User: The target is uncharacterized protein 102 from Sulfolobus islandicus rod-shaped virus 1, or possibly one domain of it: MEFEDLDVVLYVFFENPEMKSFEFEFKQLFETTESGLRYLIGVPDSRNKIKNNNEIIEEFIYYQNDDIVTKLIFYYTKGTNRIYIRKIYGWKEKRLESEDEE

The starting minibinder is: MKEVVEAVVEIALSISKNYGIDITVKLEWDNGTKVLIEVEDGKLTVTVDSDDPEFVVNLGKSLWEKFNQ

Predicted complex (target, then binder):
């Protein structure tokens, strides 16, 4: 239940290549679990995490195809067995065609 | 685009109702169309920035018919 609605948003974003970005901001924070978050995002191709004050900013990178890289950024804090999500930001980047020799 | 907006509105309303929280959603497409969805105290506001007037009108009609309470 907690992630069924968010799963749909992520699925829609992944399935619509013409969408450039989305942002969800939760004014009263969205409480969930670490296992719930892992289930929601699946297995990314790479992940990066930094901590800014007490907030964790974690980026998940997905190589959907040769032309598009999809990135999700979660802004959250951690409690004992809970996480509190403030913002989810997703966007797509085109792979750099001028750097194909890479 | 219209179907995506309708789906996201439904989801934002559902999360707001089920968790008692206010939500802002911003959507952007490659063609420059932007949609802002706000749910505050259970009240829906949708703002559209698009160069396609037919899309704006059709979306407005569809959202009003589906979500006007």

Where do they meet?

Advisor: The binder's first strand and its flanking loops, from Asp22 to Asp30, pair backbone to backbone with the target between Glu18 and Lys27. Binder Ile21, Ile23 and Val25 cover target Phe24 and Phe26, while the binder's first helix lies against target Asp5, Leu6, Val8, Val9 and Val12. All structures and binding changes here come from computer predictions, not laboratory measurements.

User: After mutating binder tryptophan 29 to tyrosine, does binding go down?

Advisor: No, predicted binding stays level. In the first strand, either ring rests against target Glu18 and Met19, suggesting that a smaller aromatic is enough. The starting design remains the running best.

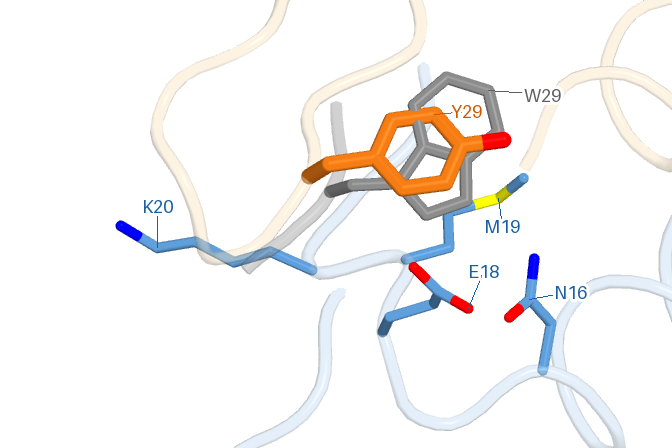
Tryptophan 29 to tyrosine, with the old side chain gray, the new one orange, and target Asn16, Glu18, Met19 and Lys20 blue. Dashes in these pictures mark polar contacts in a single prediction; the text goes by what most predictions agree on, which may be fewer bonds.

User: Does the glutamate 28 to tyrosine variant retain less affinity than the running best?

Advisor: No, it is predicted to retain about the same. This strand position loses its salt bridge to target Lys20 but keeps its backbone hydrogen bonds to Lys20 and Ser21, which may matter more than charge. The mutation is not kept.

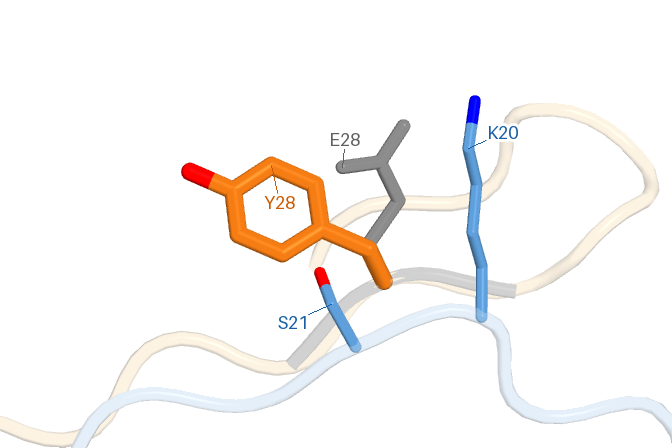
Glutamate 28 to tyrosine, beside target Lys20 and Ser21.

User: True or false: with isoleucine 21 to methionine, the binder no longer binds as well.

Advisor: False; it is expected to bind about as well. From the loop before the strand, methionine still touches target Phe26 and Gln28 and also reaches Phe30. A flexible hydrophobic side chain seems to fit without adding much, so isoleucine stays.

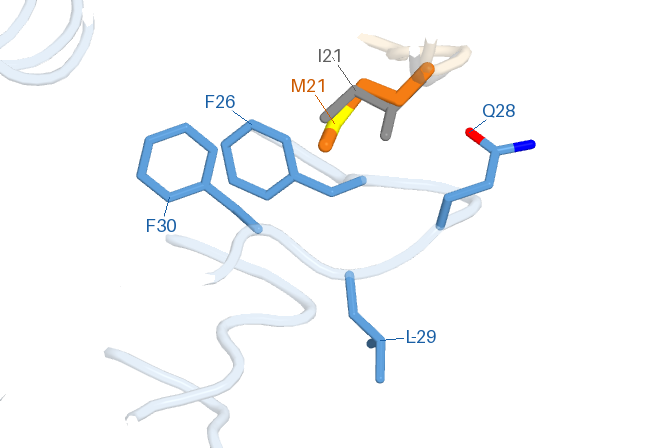
Isoleucine 21 to methionine, among target Phe26, Gln28, Leu29 and Phe30.

User: What happens if we go with threonine 24 to histidine, lysine 26 to asparagine, leucine 27 to glutamine and tryptophan 29 to histidine?

Advisor: Predicted binding gets far weaker, and the binder cannot be placed reliably. The old Thr24 and Lys26 pair with the backbone of target Glu25 and Glu23. Changing so much of the strand may undermine that pairing, but no single mutation can be blamed. All are dropped.

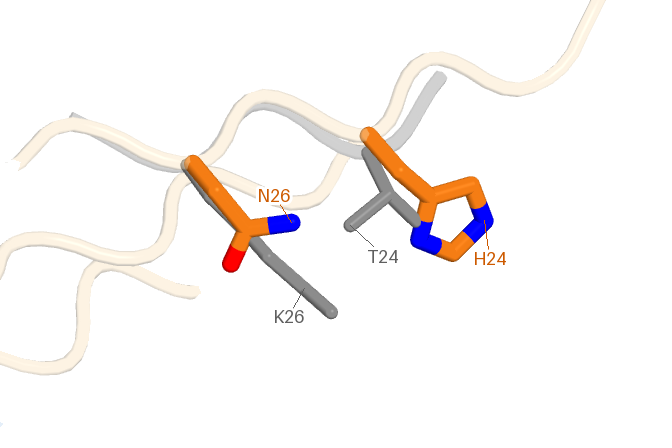
Threonine 24 to histidine and lysine 26 to asparagine, with the old binder overlaid on the new pose.

User: Does binding fall after isoleucine 15 to leucine, tyrosine 19 to leucine, threonine 24 to glutamate and glutamate 28 to lysine?

Advisor: No, computed binding holds level. The new helix leucines keep target Asp5 and Phe30 but lose Leu6 and Glu2. Binder Glu24 gains a salt bridge to target Lys27 while approaching the like-charged Glu25, and binder position 28 loses its own bridge. Gains and losses may cancel, and nothing is kept.

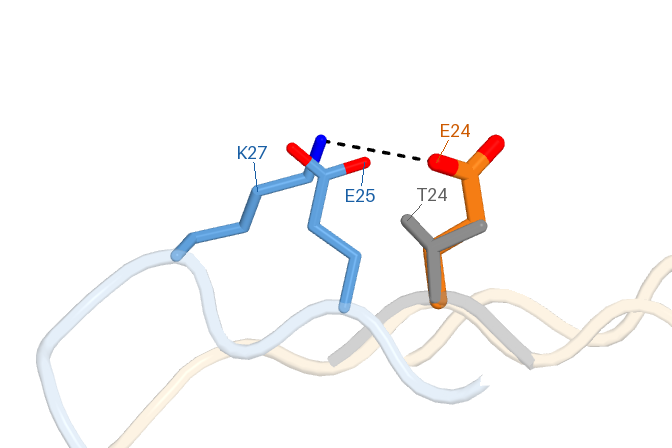
Threonine 24 to glutamate, near target Glu25 and Lys27.

User: Does isoleucine 21 to tyrosine leave less affinity than the running best?

Advisor: Yes, less is predicted, so isoleucine stays. Tyrosine keeps target Phe26 and Gln28, adds Leu29 and Phe30, and hydrogen-bonds to the backbone of Glu31. These contacts do not explain the loss; perhaps the bulky ring strains the binder's loop.

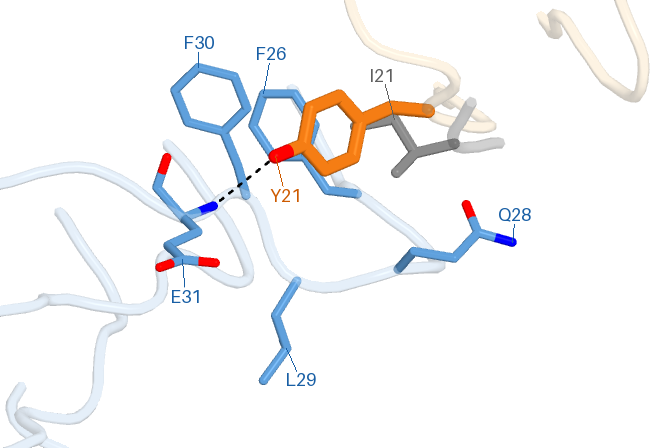
Isoleucine 21 to tyrosine, with target Phe26, Gln28, Leu29, Phe30 and Glu31.

User: True or false: tryptophan 29 to phenylalanine weakens binding.

Advisor: False; modelled binding is about the same. Phenylalanine lies against target Glu18 and Met19 as tryptophan and tyrosine do, so the ring apparently needs no polar group. The running best is unchanged.

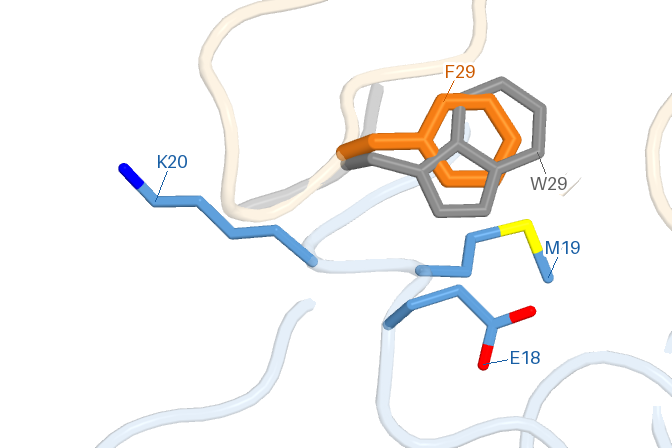
Tryptophan 29 to phenylalanine, beside target Glu18, Met19 and Lys20.

User: What if we combine isoleucine 11 to leucine, isoleucine 15 to leucine and tryptophan 29 to phenylalanine?

Advisor: Predicted binding gets weaker, and the set is dropped. Binder Leu11 loses target Val8, binder Leu15 trades target Leu6 for Phe24, and binder Ser14 loses its hydrogen bond to target Asp5. Since the phenylalanine is neutral alone, the reshaped helix face is a plausible cause, though this step does not isolate it.

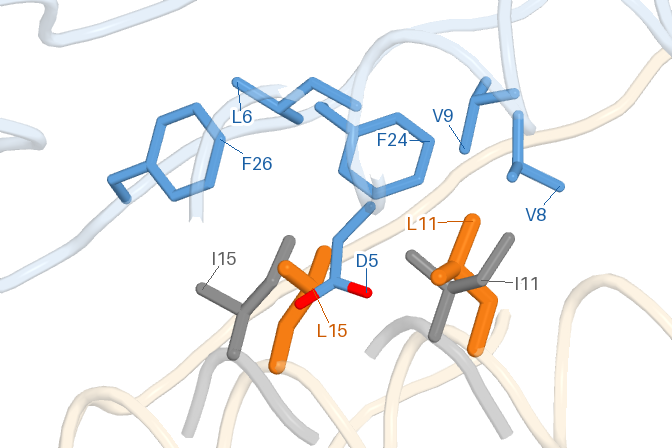
Isoleucines 11 and 15 to leucine, facing target Asp5, Leu6, Val8, Val9, Phe24 and Phe26.

User: After isoleucine 11 to phenylalanine, valine 25 to lysine, lysine 26 to asparagine and glutamate 28 to methionine, does binding go down?

Advisor: Yes, predicted binding falls sharply, leaving no trustworthy pose. Binder Val25 normally touches target Phe24, an unfavorable neighbor for a charge, and a ring at binder position 11 could crowd the target's helix. Both are guesses, and none of the mutations is kept.

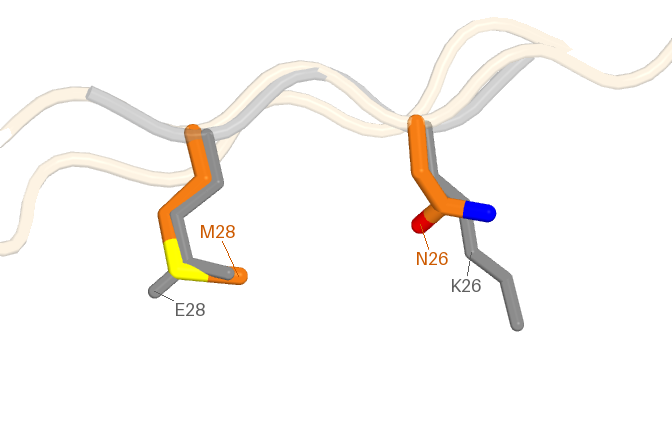
Glutamate 28 to methionine and lysine 26 to asparagine, with the old binder superimposed on the new pose.

User: Does the tyrosine 19 to glutamate variant retain less affinity?

Advisor: No, it is predicted to hold slightly more, and it becomes the running best. This helix position stays against target Phe30 and loses contact with Glu2. The ring seems dispensable, but the contacts do not account for the gain.

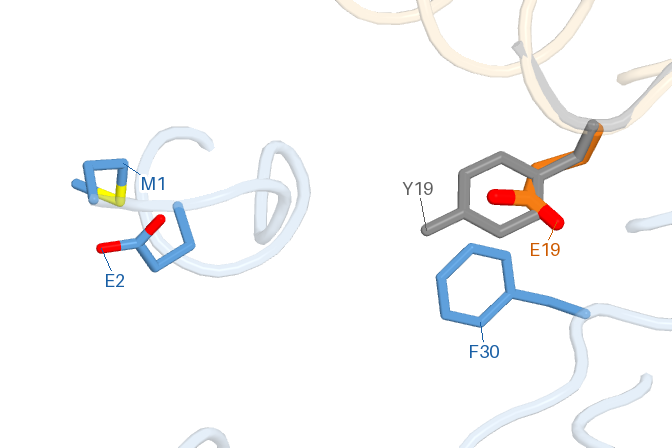
Tyrosine 19 to glutamate, near target Met1, Glu2 and Phe30.

User: True or false: with valine 4 to alanine, tryptophan 29 to phenylalanine and aspartate 30 to asparagine, it binds less well.

Advisor: False; it is expected to bind about equally. In the helix, binder Ala4 touches target Asn16 instead of Val12 and Met19. In the loop, binder Asn30 adds a hydrogen bond to the backbone of target Pro17, while binder Glu28 loses its salt bridge. These may offset each other, and the set is not adopted.

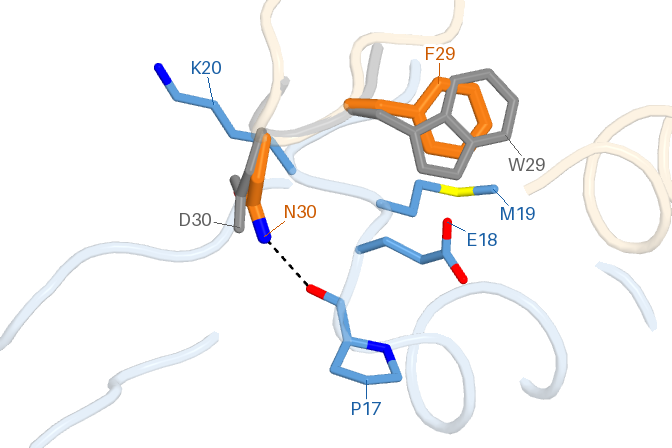
Aspartate 30 to asparagine and tryptophan 29 to phenylalanine, along target Pro17 to Lys20.

User: What happens with glutamate 19 to leucine, isoleucine 21 to valine, glutamate 28 to lysine and asparagine 31 to aspartate?

Advisor: Computed binding weakens, so all are dropped. The shorter binder Val21 no longer reaches target Phe26 or Phe30, and binder Lys28 cannot form the salt bridge to target Lys20. Leu19 and Lys28 both appear in an earlier neutral binder, and its position 31 has no steady target contact, so suspicion falls on valine, without proof.

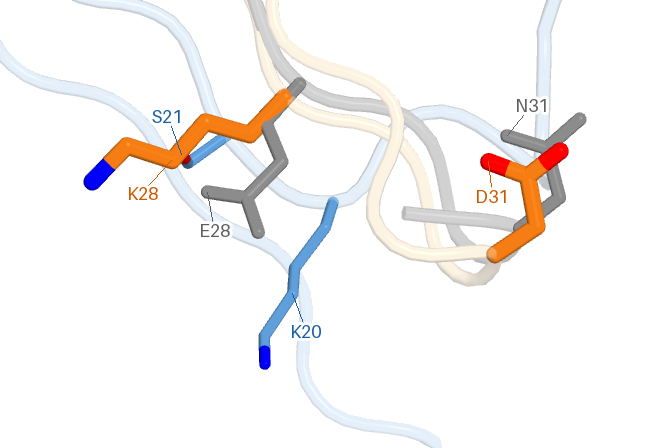
Glutamate 28 to lysine and asparagine 31 to aspartate, with target Lys20 and Ser21.

User: Does binding drop after serine 14 to lysine, glutamate 19 to tyrosine, aspartate 30 to asparagine and serine 62 to alanine?

Advisor: No, it stays level in the prediction. Lys14 in the binder's first helix replaces a hydrogen bond to target Asp5 with a salt bridge, and binder Asn30 again reaches target Pro17. Binder Tyr19 keeps target Phe30, while Ala62 in the binder's second helix makes no lasting contact. With no net benefit, the running best stands.

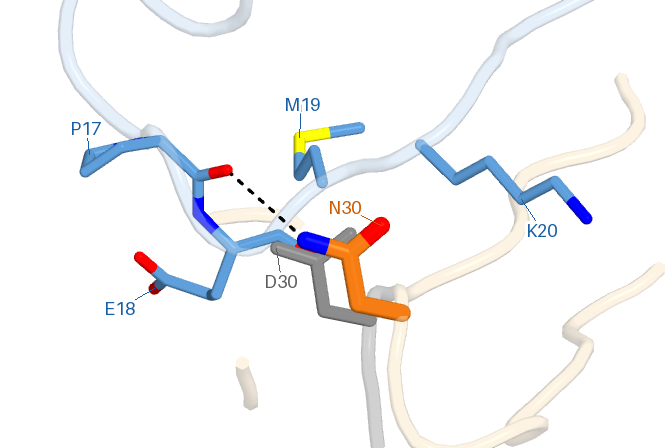
Aspartate 30 to asparagine, beside target Pro17, Glu18, Met19 and Lys20.

User: Is less affinity retained with isoleucine 11 to alanine, serine 14 to arginine, glutamate 19 to arginine and tryptophan 29 to phenylalanine?

Advisor: No, slightly more is predicted, and all four enter the running best. Binder Arg14 forms a salt bridge with target Asp5, and binder Arg19 hydrogen-bonds to the backbone of target Glu2 and Glu31. Binder Ala11 gives up target Val8 and Val9, while binder Phe29 keeps tryptophan's partners. Positive charge plausibly suits this acidic region, but the credit belongs to the group.

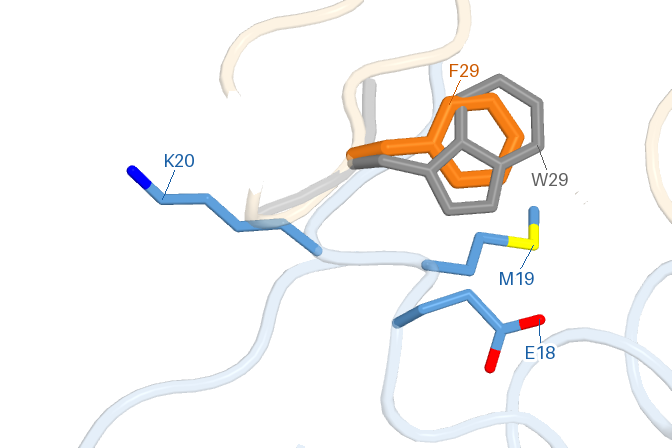
Tryptophan 29 to phenylalanine, against target Glu18, Met19 and Lys20.

User: True or false: with alanine 11 to glutamine, isoleucine 23 to tyrosine and lysine 26 to arginine, binding falls short of the running best.

Advisor: True; it is predicted to bind far less well. The pose changes: binder positions 11 and 23 lose their hold, and Arg26 leaves its strand partner, target Glu23, for target Met1. Tyrosine may be too large to sit against target Phe24 and Phe26, though the other mutations could contribute. The set is discarded.

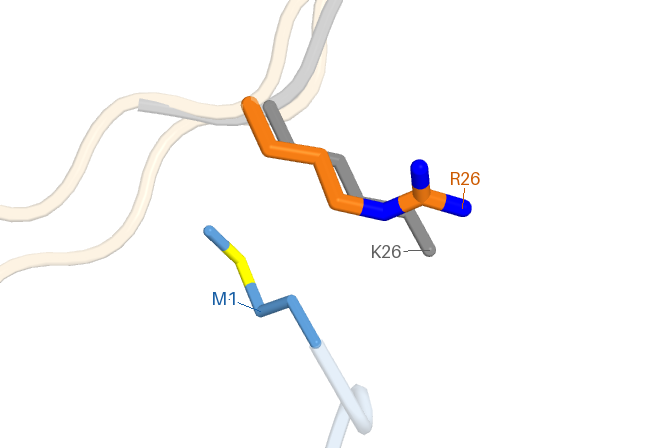
Lysine 26 to arginine near target Met1, with the old binder overlaid on the new pose.

User: What happens to binding with valine 4 to alanine, isoleucine 23 to serine and aspartate 30 to asparagine?

Advisor: Predicted binding improves, making this the running best. Binder Ser23 still touches target Phe24 and Phe26, binder Asn30 bonds to the backbone of target Pro17, and binder Ala4 only grazes the target. Binder Ile15 and Ile21 gain target Phe26 and Phe30 respectively, so a smaller residue 23 may let its neighbors settle closer. The other two mutations appear in an earlier neutral set, but that different background leaves serine's role uncertain.

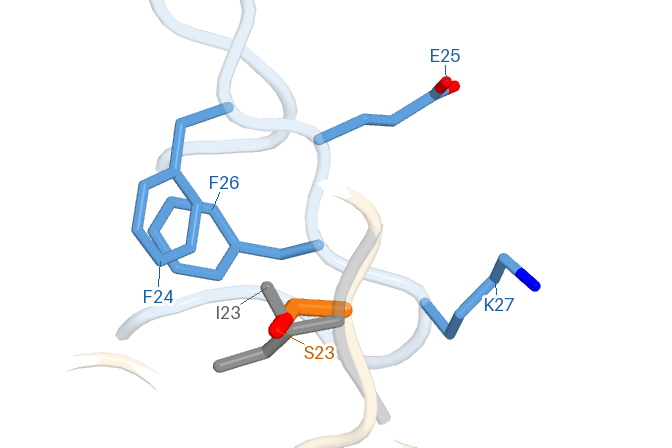
Isoleucine 23 to serine, opposite target Phe24, Glu25, Phe26 and Lys27.

User: After isoleucine 21 to asparagine, does binding go down?

Advisor: Yes, modelled binding drops steeply. The binder takes a different pose, and this loop residue loses target Phe26, Gln28 and Phe30. A polar amide probably cannot replace hydrophobic packing against those rings, so isoleucine stays.

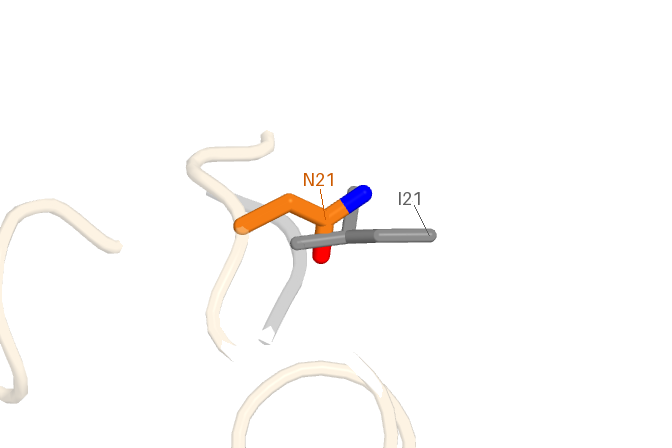
Isoleucine 21 to asparagine, with the old binder superimposed on the new pose.

User: Does the alanine 4 to tryptophan variant retain less affinity?

Advisor: Yes, it is computed to retain less, and alanine stays. Tryptophan presses against target Val12, Glu15 and Asn16, but binder Met1 loses its backbone hydrogen bond to target Glu18, and binder Leu27 loses target Phe22. The large ring may push other parts of the interface out of position.

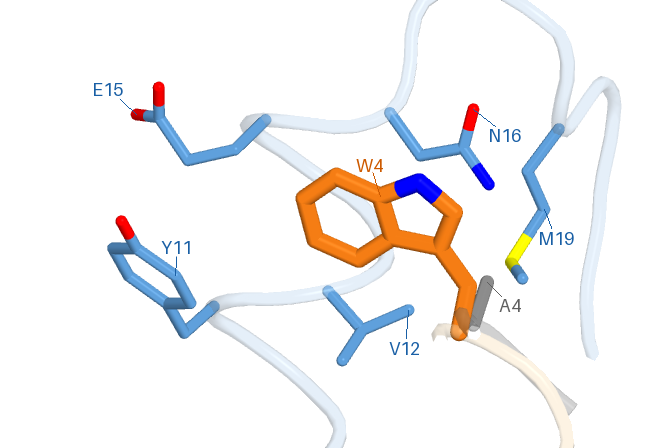
Alanine 4 to tryptophan, among target Tyr11, Val12, Glu15, Asn16 and Met19.

User: True or false: with asparagine 68 to glycine, the binder no longer binds as well.

Advisor: False; it is predicted to bind slightly better, and the mutation is kept. Neither residue, in the loop at the binder's far end, makes steady contact with the target, so the interface offers no explanation.

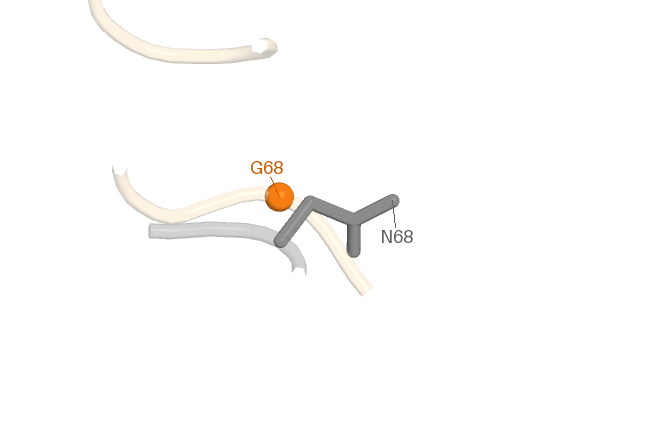
Asparagine 68 to glycine, with no target residue near enough to show.

User: Which design comes out best overall?

Advisor: The one from that step: MKEAVEAVVEAALRISKNRGIDSTVKLEFNNGTKVLIEVEDGKLTVTVDSDDPEFVVNLGKSLWEKFGQ

It carries valine 4 to alanine, isoleucine 11 to alanine, serine 14 to arginine, tyrosine 19 to arginine, isoleucine 23 to serine, tryptophan 29 to phenylalanine, aspartate 30 to asparagine and asparagine 68 to glycine. Its predicted binding is far better than the starting design's, and its interface is modelled with confidence.

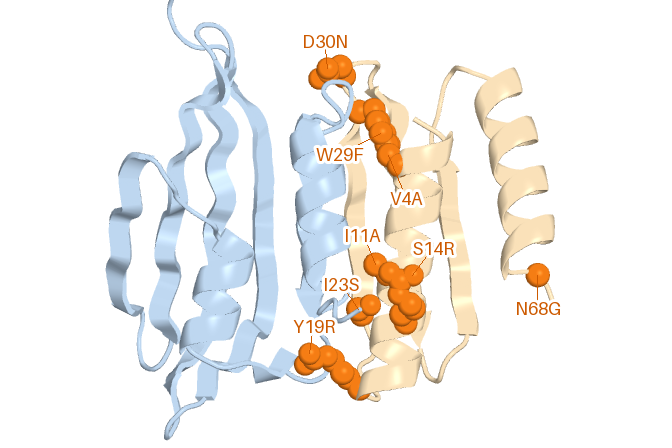
The final complex, with the target pale blue, the binder pale orange and the side chains that differ from the start as orange spheres.

User: So what does this target want from a binder?

Advisor: The predictions favor a strand whose backbone pairs with the target through binder positions 22, 24, 26, 28 and 30. Beside it, they favor hydrophobic cover for target Phe22, Phe24, Phe26 and Phe30, supplied by binder Ile15, Ile21, Val25 and Leu27. Binder position 21 has the clearest preference: isoleucine or methionine fits, tyrosine does worse and asparagine far worse. At binder position 29, any of the three aromatics tried alone serves against target Glu18 and Met19.

They also favor binder Arg14 by target Asp5, binder Arg19 by target Phe30 and Glu31, binder Asn30 by target Pro17, and small residues at binder positions 4, 11 and 23, although these gains all come in groups. They disfavor tryptophan at binder position 4 and the combinations that heavily rewrite the strand, put lysine at 25 or put tyrosine at 23. Extra contacts alone are a poor guide, since a larger side chain can touch more of this target and still lower predicted binding.